The target is the DNA translocase FtsK from Sphingomonadaceae, possibly just one domain of it: MSEKGTHCCSWSAEEEWLALKSIAKRLLKNAVSEKKAWKRKVESLKTILSLCDKMASADGTDAPEKIDGALYEQAFELVCAHQNASIAWLHRRLRVSYRTATQLIEELEKHNVVGPPNHVGFRDVLRDPLGRRI

The starting antibody Fv, with VH and VL each numbered sequentially: VH: EVQLVESGGGLVQPGRSLTLSCGASGFTFIMYPMHWVRQAPGKGLEWVSGIDGDGSKTGYADSVKGRFIISRDNAKNSLYLHMRSLTAEDTALYYCAKQSKYPPGGGRTLYYWGQGTLVTVSS VL: QSVLTQPPSVSAAPGQKVAISCSGSTSNIGSNGVSWYQQFPGTAPKLLLYDNDNRPSGIPDRFSGSKSGTSATLGITGLQTGDEAVYFCSTSDGSSLQVLFGGGTKLTVL

Structure prediction before any mutation:
Amino acid sequence: MSEKGTHCCSWSAEEEWLALKSIAKRLLKNAVSEKKAWKRKVESLKTILSLCDKMASADGTDAPEKIDGALYEQAFELVCAHQNASIAWLHRRLRVSYRTATQLIEELEKHNVVGPPNHVGFRDVLRDPLGRRI
Amino acid sequence: EVQLVESGGGLVQPGRSLTLSCGASGFTFIMYPMHWVRQAPGKGLEWVSGIDGDGSKTGYADSVKGRFIISRDNAKNSLYLHMRSLTAEDTALYYCAKQSKYPPGGGRTLYYWGQGTLVTVSS
Amino acid sequence: QSVLTQPPSVSAAPGQKVAISCSGSTSNIGSNGVSWYQQFPGTAPKLLLYDNDNRPSGIPDRFSGSKSGTSATLGITGLQTGDEAVYFCSTSDGSSLQVLFGGGTKLTVL
Repeated sequence: MSEKGTHCCSWSAEEEWLALKSIAKRLLKNAVSEKKAWKRKVESLKTILSLCDKMASADGTDAPEKIDGALYEQAFELVCAHQNASIAWLHRRLRVSYRTATQLIEELEKHNVVGPPNHVGFRDVLRDPLGRRI
Repeated sequence: EVQLVESGGGLVQPGRSLTLSCGASGFTFIMYPMHWVRQAPGKGLEWVSGIDGDGSKTGYADSVKGRFIISRDNAKNSLYLHMRSLTAEDTALYYCAKQSKYPPGGGRTLYYWGQGTLVTVSS
Repeated sequence: QSVLTQPPSVSAAPGQKVAISCSGSTSNIGSNGVSWYQQFPGTAPKLLLYDNDNRPSGIPDRFSGSKSGTSATLGITGLQTGDEAVYFCSTSDGSSLQVLFGGGTKLTVL
């Protein structure tokens, strides 16, 4: 392998390949370390979100409540109109518990109104703003 | 607040035509199937007709097929029932009803009803 | 002649309980959720239960529902004179837009 416009006159081909290998090994080690750091951040955020869910739960019971059909319709319309599947946003917009908003989002997913959460917990909205299938 | 207001009922002679209207507010009208349900005096509920949100599908009870036409104008948030060849058996209070989206695919639940408009078919 | 069969009437004293049955077939109650409507004289029907046993907001828990096979049941406990009304069951018949109603059951509270 030769460089454009530059020539290494004193290096053997073997020395050039060893030097490149050393550089590539160091870059790979750095990339692996960065990947591990990002994985730890993701797991820490997941733990925080799980704790937030537990703290938002109703005192004295962890059983999910049955979905109110009128409340589901309000959630459906808001999620579609705003193209926003955030549990935190929906919880505030509807003035319901975080657990109820979670149940509403999960019910919307079950019926293909929103997609499953990605690796950071975000969901696609699978309907247009008028609730029609895309 | 969901509101459904029927109008257009009245006294008509047999064989004549009548158009009922239902004004809807408080929800995104195009998202929901809509229905007409009637109740003859002192009798039970009878489903008459239904229409899906964009108007592409309609359904009719056998007793009204070929005589009644359901339609909607989503720009005006309005549902209609065009009735022709009326007989005394069509005398009833006609309700406009909004179908629930929850649960999807379950029994068709009519969560909100209007107060009805009376149609009397009499000589 | 209603596809869904209900008793024409039931009665009980205040504080007692009643059950109102609704009988259909595999293609309707057997395959779909059942709704119940309450109607007082001179008023529109009001949704009481949906999807067999779910109560809308504002419906007290003394109203309950169940489904077994091709039959559904509305249960009312702690009867009050204000529960005197006609009760209709309802379901769908598959992929059509059709809505089926029972003939209605008049509840008298003695």

All structures and binding effects here are model predictions, and experiments might show something different.

Round one changes Y to W at position 32 and S to R at 100 in VH, plus D to S at 53 and P to L at 56 in VL. The predicted grip is far looser than the starting design's. In that reference, VH Y32 hydrogen-bonds to the target's E77 and VH S100 to its E73, while the two VL residues contribute little. The variant has no reliable pose. Larger side chains may crowd those glutamates, but we cannot single out one change.

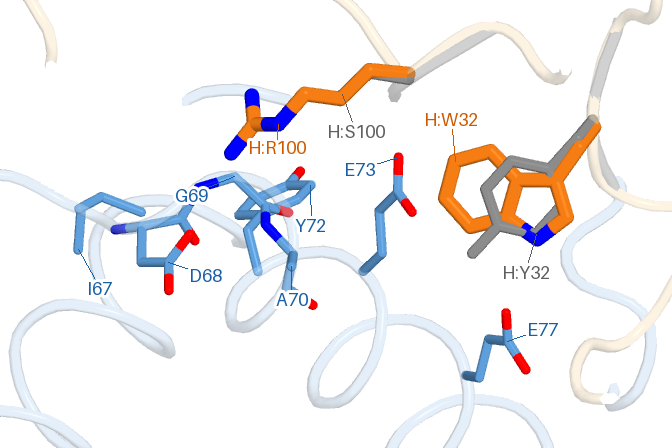
VH Y32W and S100R overlaid on the earlier pose near target E73 and E77, with old side chains gray, new ones orange and target residues blue. Dashes in these pictures mark polar contacts in a single prediction; a bond that most other predictions lack is treated as absent in the text.

Round two changes F to Y at position 27 and K to N at 98, both in VH. We flag this pair as probably far weaker than the reference. F27 only grazes the target's E77, but K98 forms a salt bridge with its E73. No convincing pose emerges. Losing that charge pair is a plausible cause, though it is not tested alone.

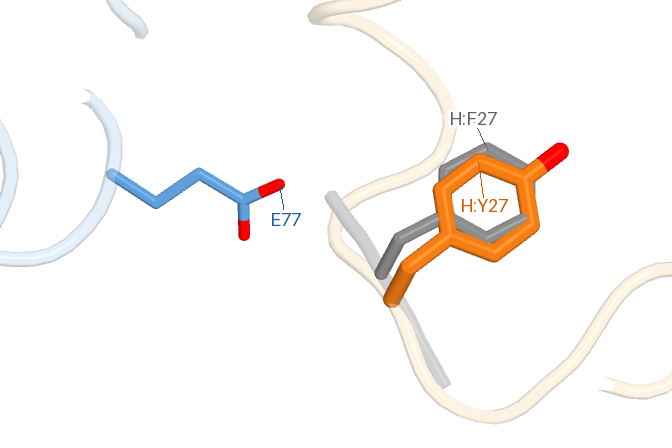
VH F27Y overlaid on the earlier pose beside target E77.

Round three changes F to R at position 27 and P to E at 104, both in VH. Predicted affinity goes sharply down, and the placement becomes uncertain. P104, in CDR-H3, rests against the target's H111. Its ring may help shape the loop, while the marginal F27 may support CDR-H1 from within.

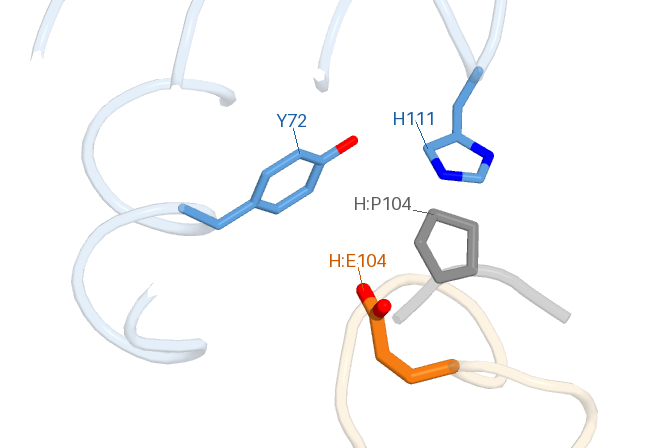
VH P104E overlaid on the earlier pose near target Y72 and H111.

Round four changes Y to R at position 32 of VH. Introduced into the reference, this produces a large predicted loss in binding. The tyrosine lies against the target's E73 and E77 and hydrogen-bonds to the latter. Arginine looks like a natural partner for glutamates, yet gives no dependable pose. Apparently, opposite charge cannot replace the tyrosine's fit.

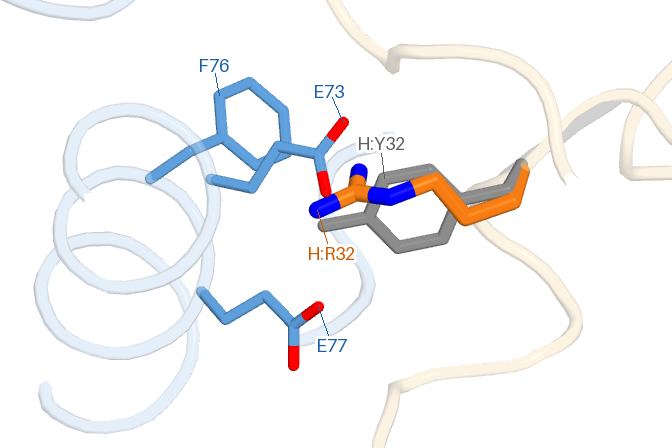
VH Y32R overlaid on the earlier pose near target E73, F76 and E77.

Round five changes K to I at position 101 of VH and N to G at 54 of VL. The modelled grip is tighter than before. VH I101 keeps the backbone hydrogen bond to target E73 and the contact with F76, and now also packs against E73. A branched hydrocarbon plausibly suits this spot beside an aromatic ring. Meanwhile, VL position 54 largely lets go of target K66, and VL Y50 loses its bond to the backbone of target G69. Both changes enter the reference and share the credit.

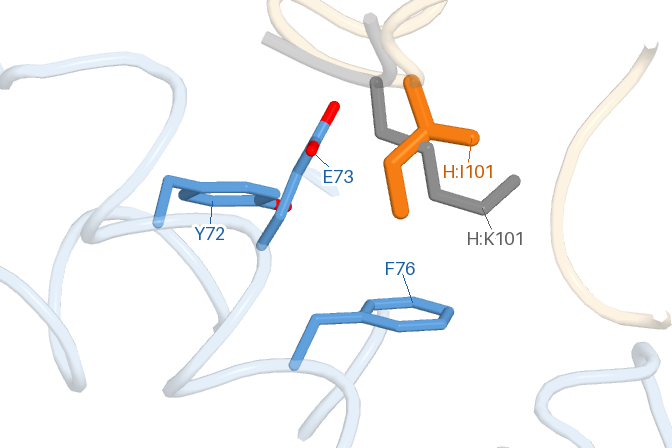
VH K101I beside target Y72, E73 and F76.

Round six changes D to N at position 53 of VL. We flag it as probably indistinguishable from the reference in binding. By now, D53 forms a salt bridge with the target's K66, which the neutral asparagine only brushes. That bridge seems to add little, and the reference keeps its aspartate.

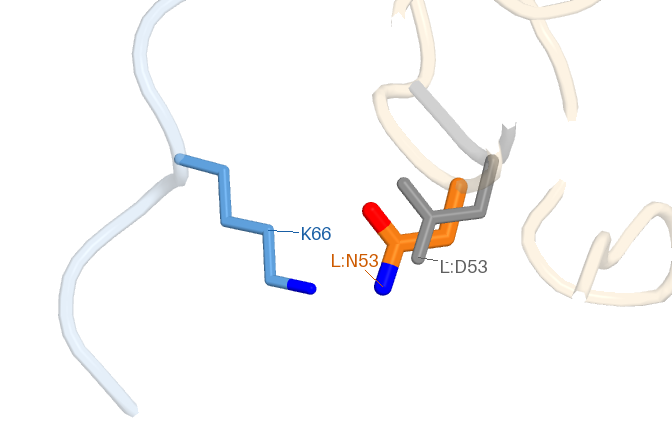
VL D53N beside target K66.

Round seven changes S to P at position 100 of VH. Computed affinity falls steeply. Serine donates a hydrogen bond to the target's E73, whereas the proline variant cannot be placed with confidence. Proline lacks the hydroxyl and constrains the backbone. Taken with round one, this suggests the site needs a small polar donor.

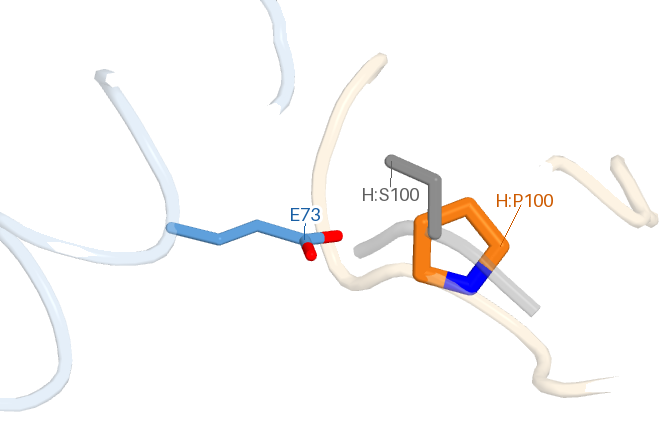
VH S100P at the site facing target E73.

Round eight changes Y to R at position 111 of VH. This produces a predicted gain in binding. The tyrosine hydrogen-bonds to the target's D68 and touches A70. Arginine gives up that bond but packs against G69 and A70 and forms a salt bridge with E73. Its length probably lets it bring charge to the glutamate from this position. The variant becomes the reference.

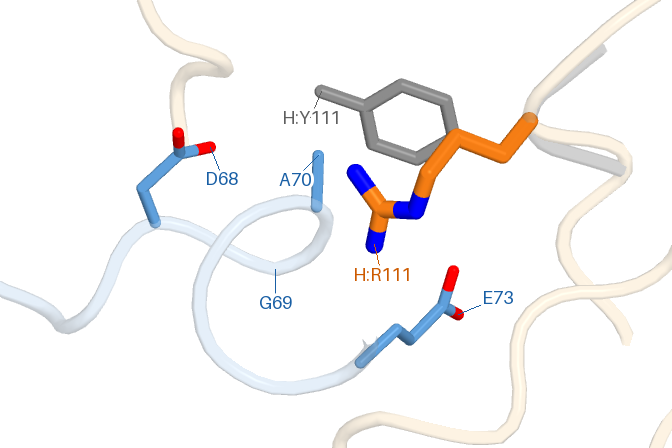
VH Y111R among target D68, G69, A70 and E73.

Round nine changes Y to F at position 32 and R to L at 111, both in VH. The expected grip is much looser. F32 still lies against target E73 and E77 but loses the hydrogen bond to E77. L111 retains only the contact with target A70, and the salt bridge disappears. Greasy contact seems a poor substitute for polar bonds here, though we cannot apportion the loss.

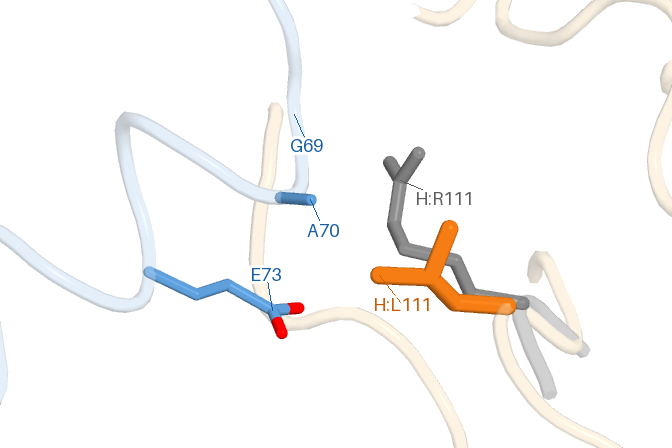
VH R111L near target G69, A70 and E73.

Round ten changes T to S at position 28 and Y to R at 112 in VH, plus Y to F at 50 and S to A at 57 in VL. We flag the set as probably tighter than the reference. VH S28 preserves the hydrogen bonds to target E77, while VH R112 makes no lasting contact. VL F50, in the framework, loses the tyrosine's bond to the backbone of target I67. However, the backbones of VL A57 and VL D51 gain bonds to target D68 and K66, respectively. CDR-L2 may be seated better, though no single change can claim that. All four are carried forward.

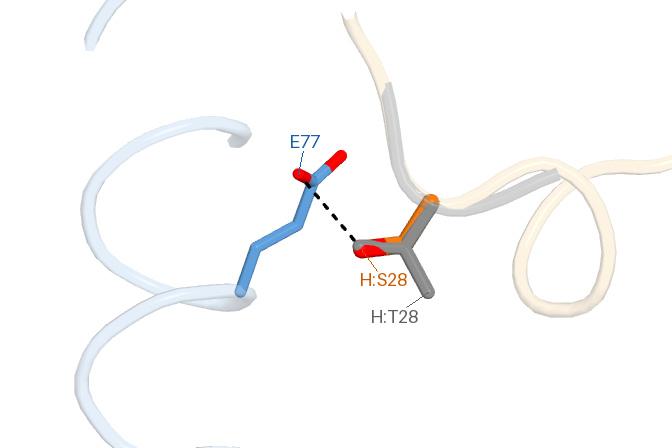
VH T28S beside target E77.

Round eleven changes D to A at position 51 of VL. Predicted affinity drops sharply. The aspartate holds the target's K66 through a salt bridge, packing and a backbone hydrogen bond, and alanine maintains none of these. Compared with round six, this points to D51 as the lysine's main partner.

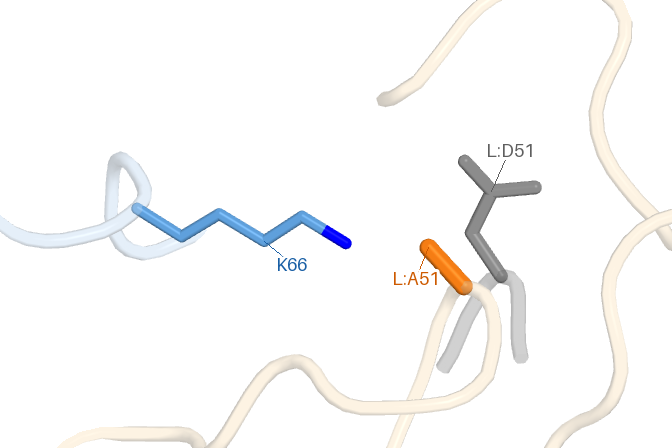
VL D51A beside target K66.

Round twelve changes I to Y at position 101 of VH, plus F to V at 50, P to R at 56 and A to H at 57 in VL. Together they produce a large predicted loss in binding, with no trustworthy pose. Tyrosine may be too bulky where VH I101 meets target E73 and F76. The VL changes could equally disturb the backbone bond from position 57 to target D68.

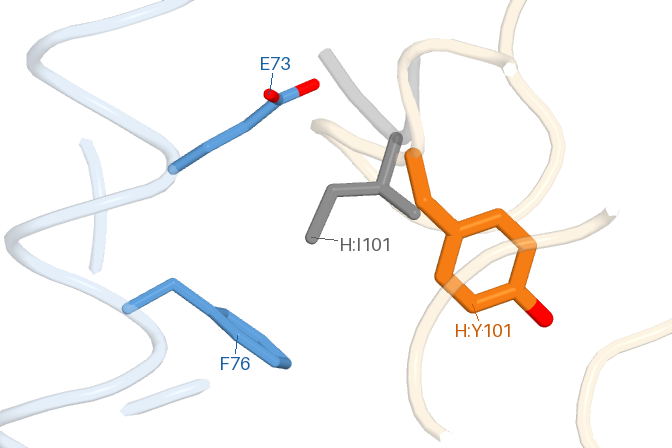
VH I101Y overlaid on the earlier pose near target E73 and F76.

Round thirteen changes Y to D at position 32 and P to A at 104 in VH, plus D to R at 51 and P to F at 56 in VL. The computed grip is far looser, and the pose is unresolved. On the reference's geometry, VH D32 would face the target's E73 and E77, and VL R51 its K66. Like charges could repel at either site, although the proline replacements may also matter.

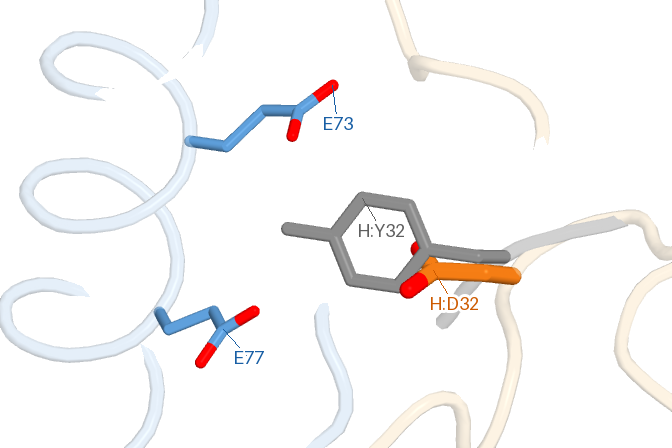
VH Y32D overlaid on the earlier pose near target E73 and E77.

Round fourteen changes D to Y at position 51 and G to R at 54, both in VL. We flag these as probably weaker than the reference. D51's bonds to target K66 vanish, as does G54's slight contact, and neither newcomer engages the target steadily. This again suggests that the lysine needs its acidic partner.

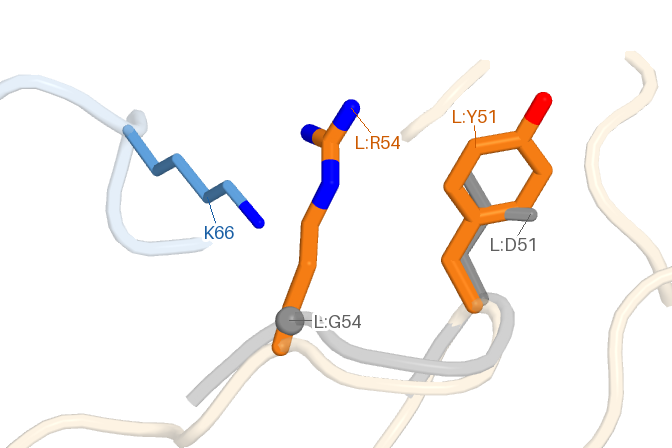
VL D51Y and G54R near target K66.

Round fifteen changes I to K at position 101 of VH and A to R at 57 of VL. Expected affinity goes down. Both positions keep their backbone hydrogen bonds, but VH K101 no longer packs against target E73. That mirrors round five and supports isoleucine, although neither round isolates it.

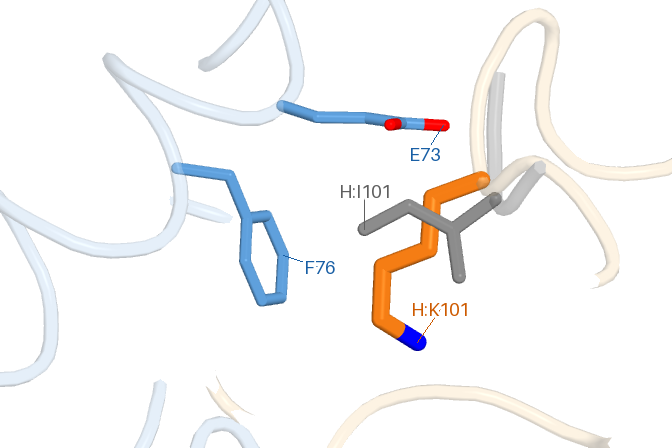
VH I101K beside target E73 and F76.

Round sixteen changes Y to F at position 102 of VH. This produces a modelled loss in binding. The ring still nestles against the target's I67, G69, Y72 and E107, but the hydrogen bond to E107 is gone. VL A57 also loses its bond to target D68. The hydroxyl apparently matters beyond the ring's packing.

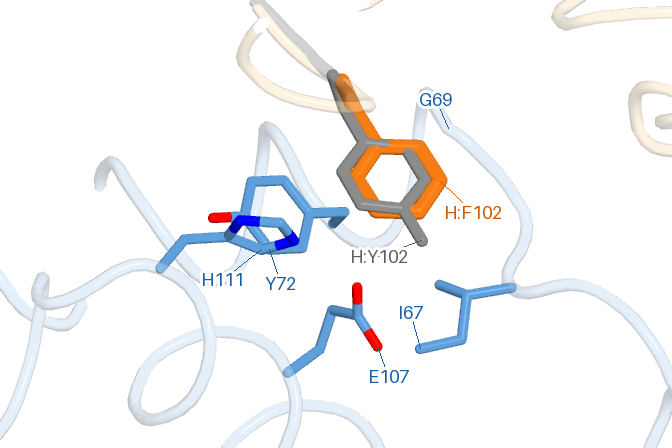
VH Y102F among target I67, G69, Y72, E107 and H111.

The best design overall comes from round ten. It carries T28S, K101I, Y111R and Y112R in VH, and Y50F, N54G and S57A in VL. It is predicted to bind far better than the start, with moderate confidence in its interface.

Its sequence is: VH: EVQLVESGGGLVQPGRSLTLSCGASGFSFIMYPMHWVRQAPGKGLEWVSGIDGDGSKTGYADSVKGRFIISRDNAKNSLYLHMRSLTAEDTALYYCAKQSIYPPGGGRTLRRWGQGTLVTVSS VL: QSVLTQPPSVSAAPGQKVAISCSGSTSNIGSNGVSWYQQFPGTAPKLLLFDNDGRPAGIPDRFSGSKSGTSATLGITGLQTGDEAVYFCSTSDGSSLQVLFGGGTKLTVL

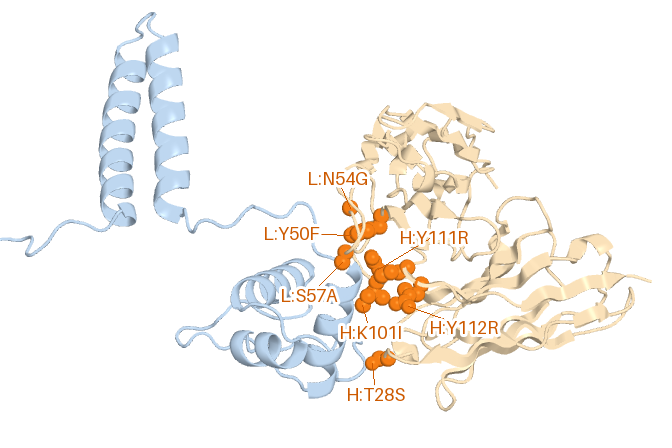
The final complex, with the target pale blue, the binder pale orange and side chains that differ from the start as orange spheres.

So what does this target want? The predictions favor well-placed polar partners for its glutamates. Target E73 takes positive charge from VH K98 and R111 and a small hydroxyl from VH S100. Target E77 takes hydrogen bonds from VH Y32 and from serine or threonine at VH 28, while target E107 takes the hydroxyl of VH Y102. Around these, the models favor nonpolar packing, with VH M31 and I101 against target F76 and VH P104 against target H111, though those choices are not tested singly. On the VL side, they favor aspartate at 51 for target K66, while the charge at 53 appears dispensable.

The predictions argue against replacing VH Y32, even with arginine, putting proline at VH 100, stripping the hydroxyl from VH Y102, or removing the acid at VL 51.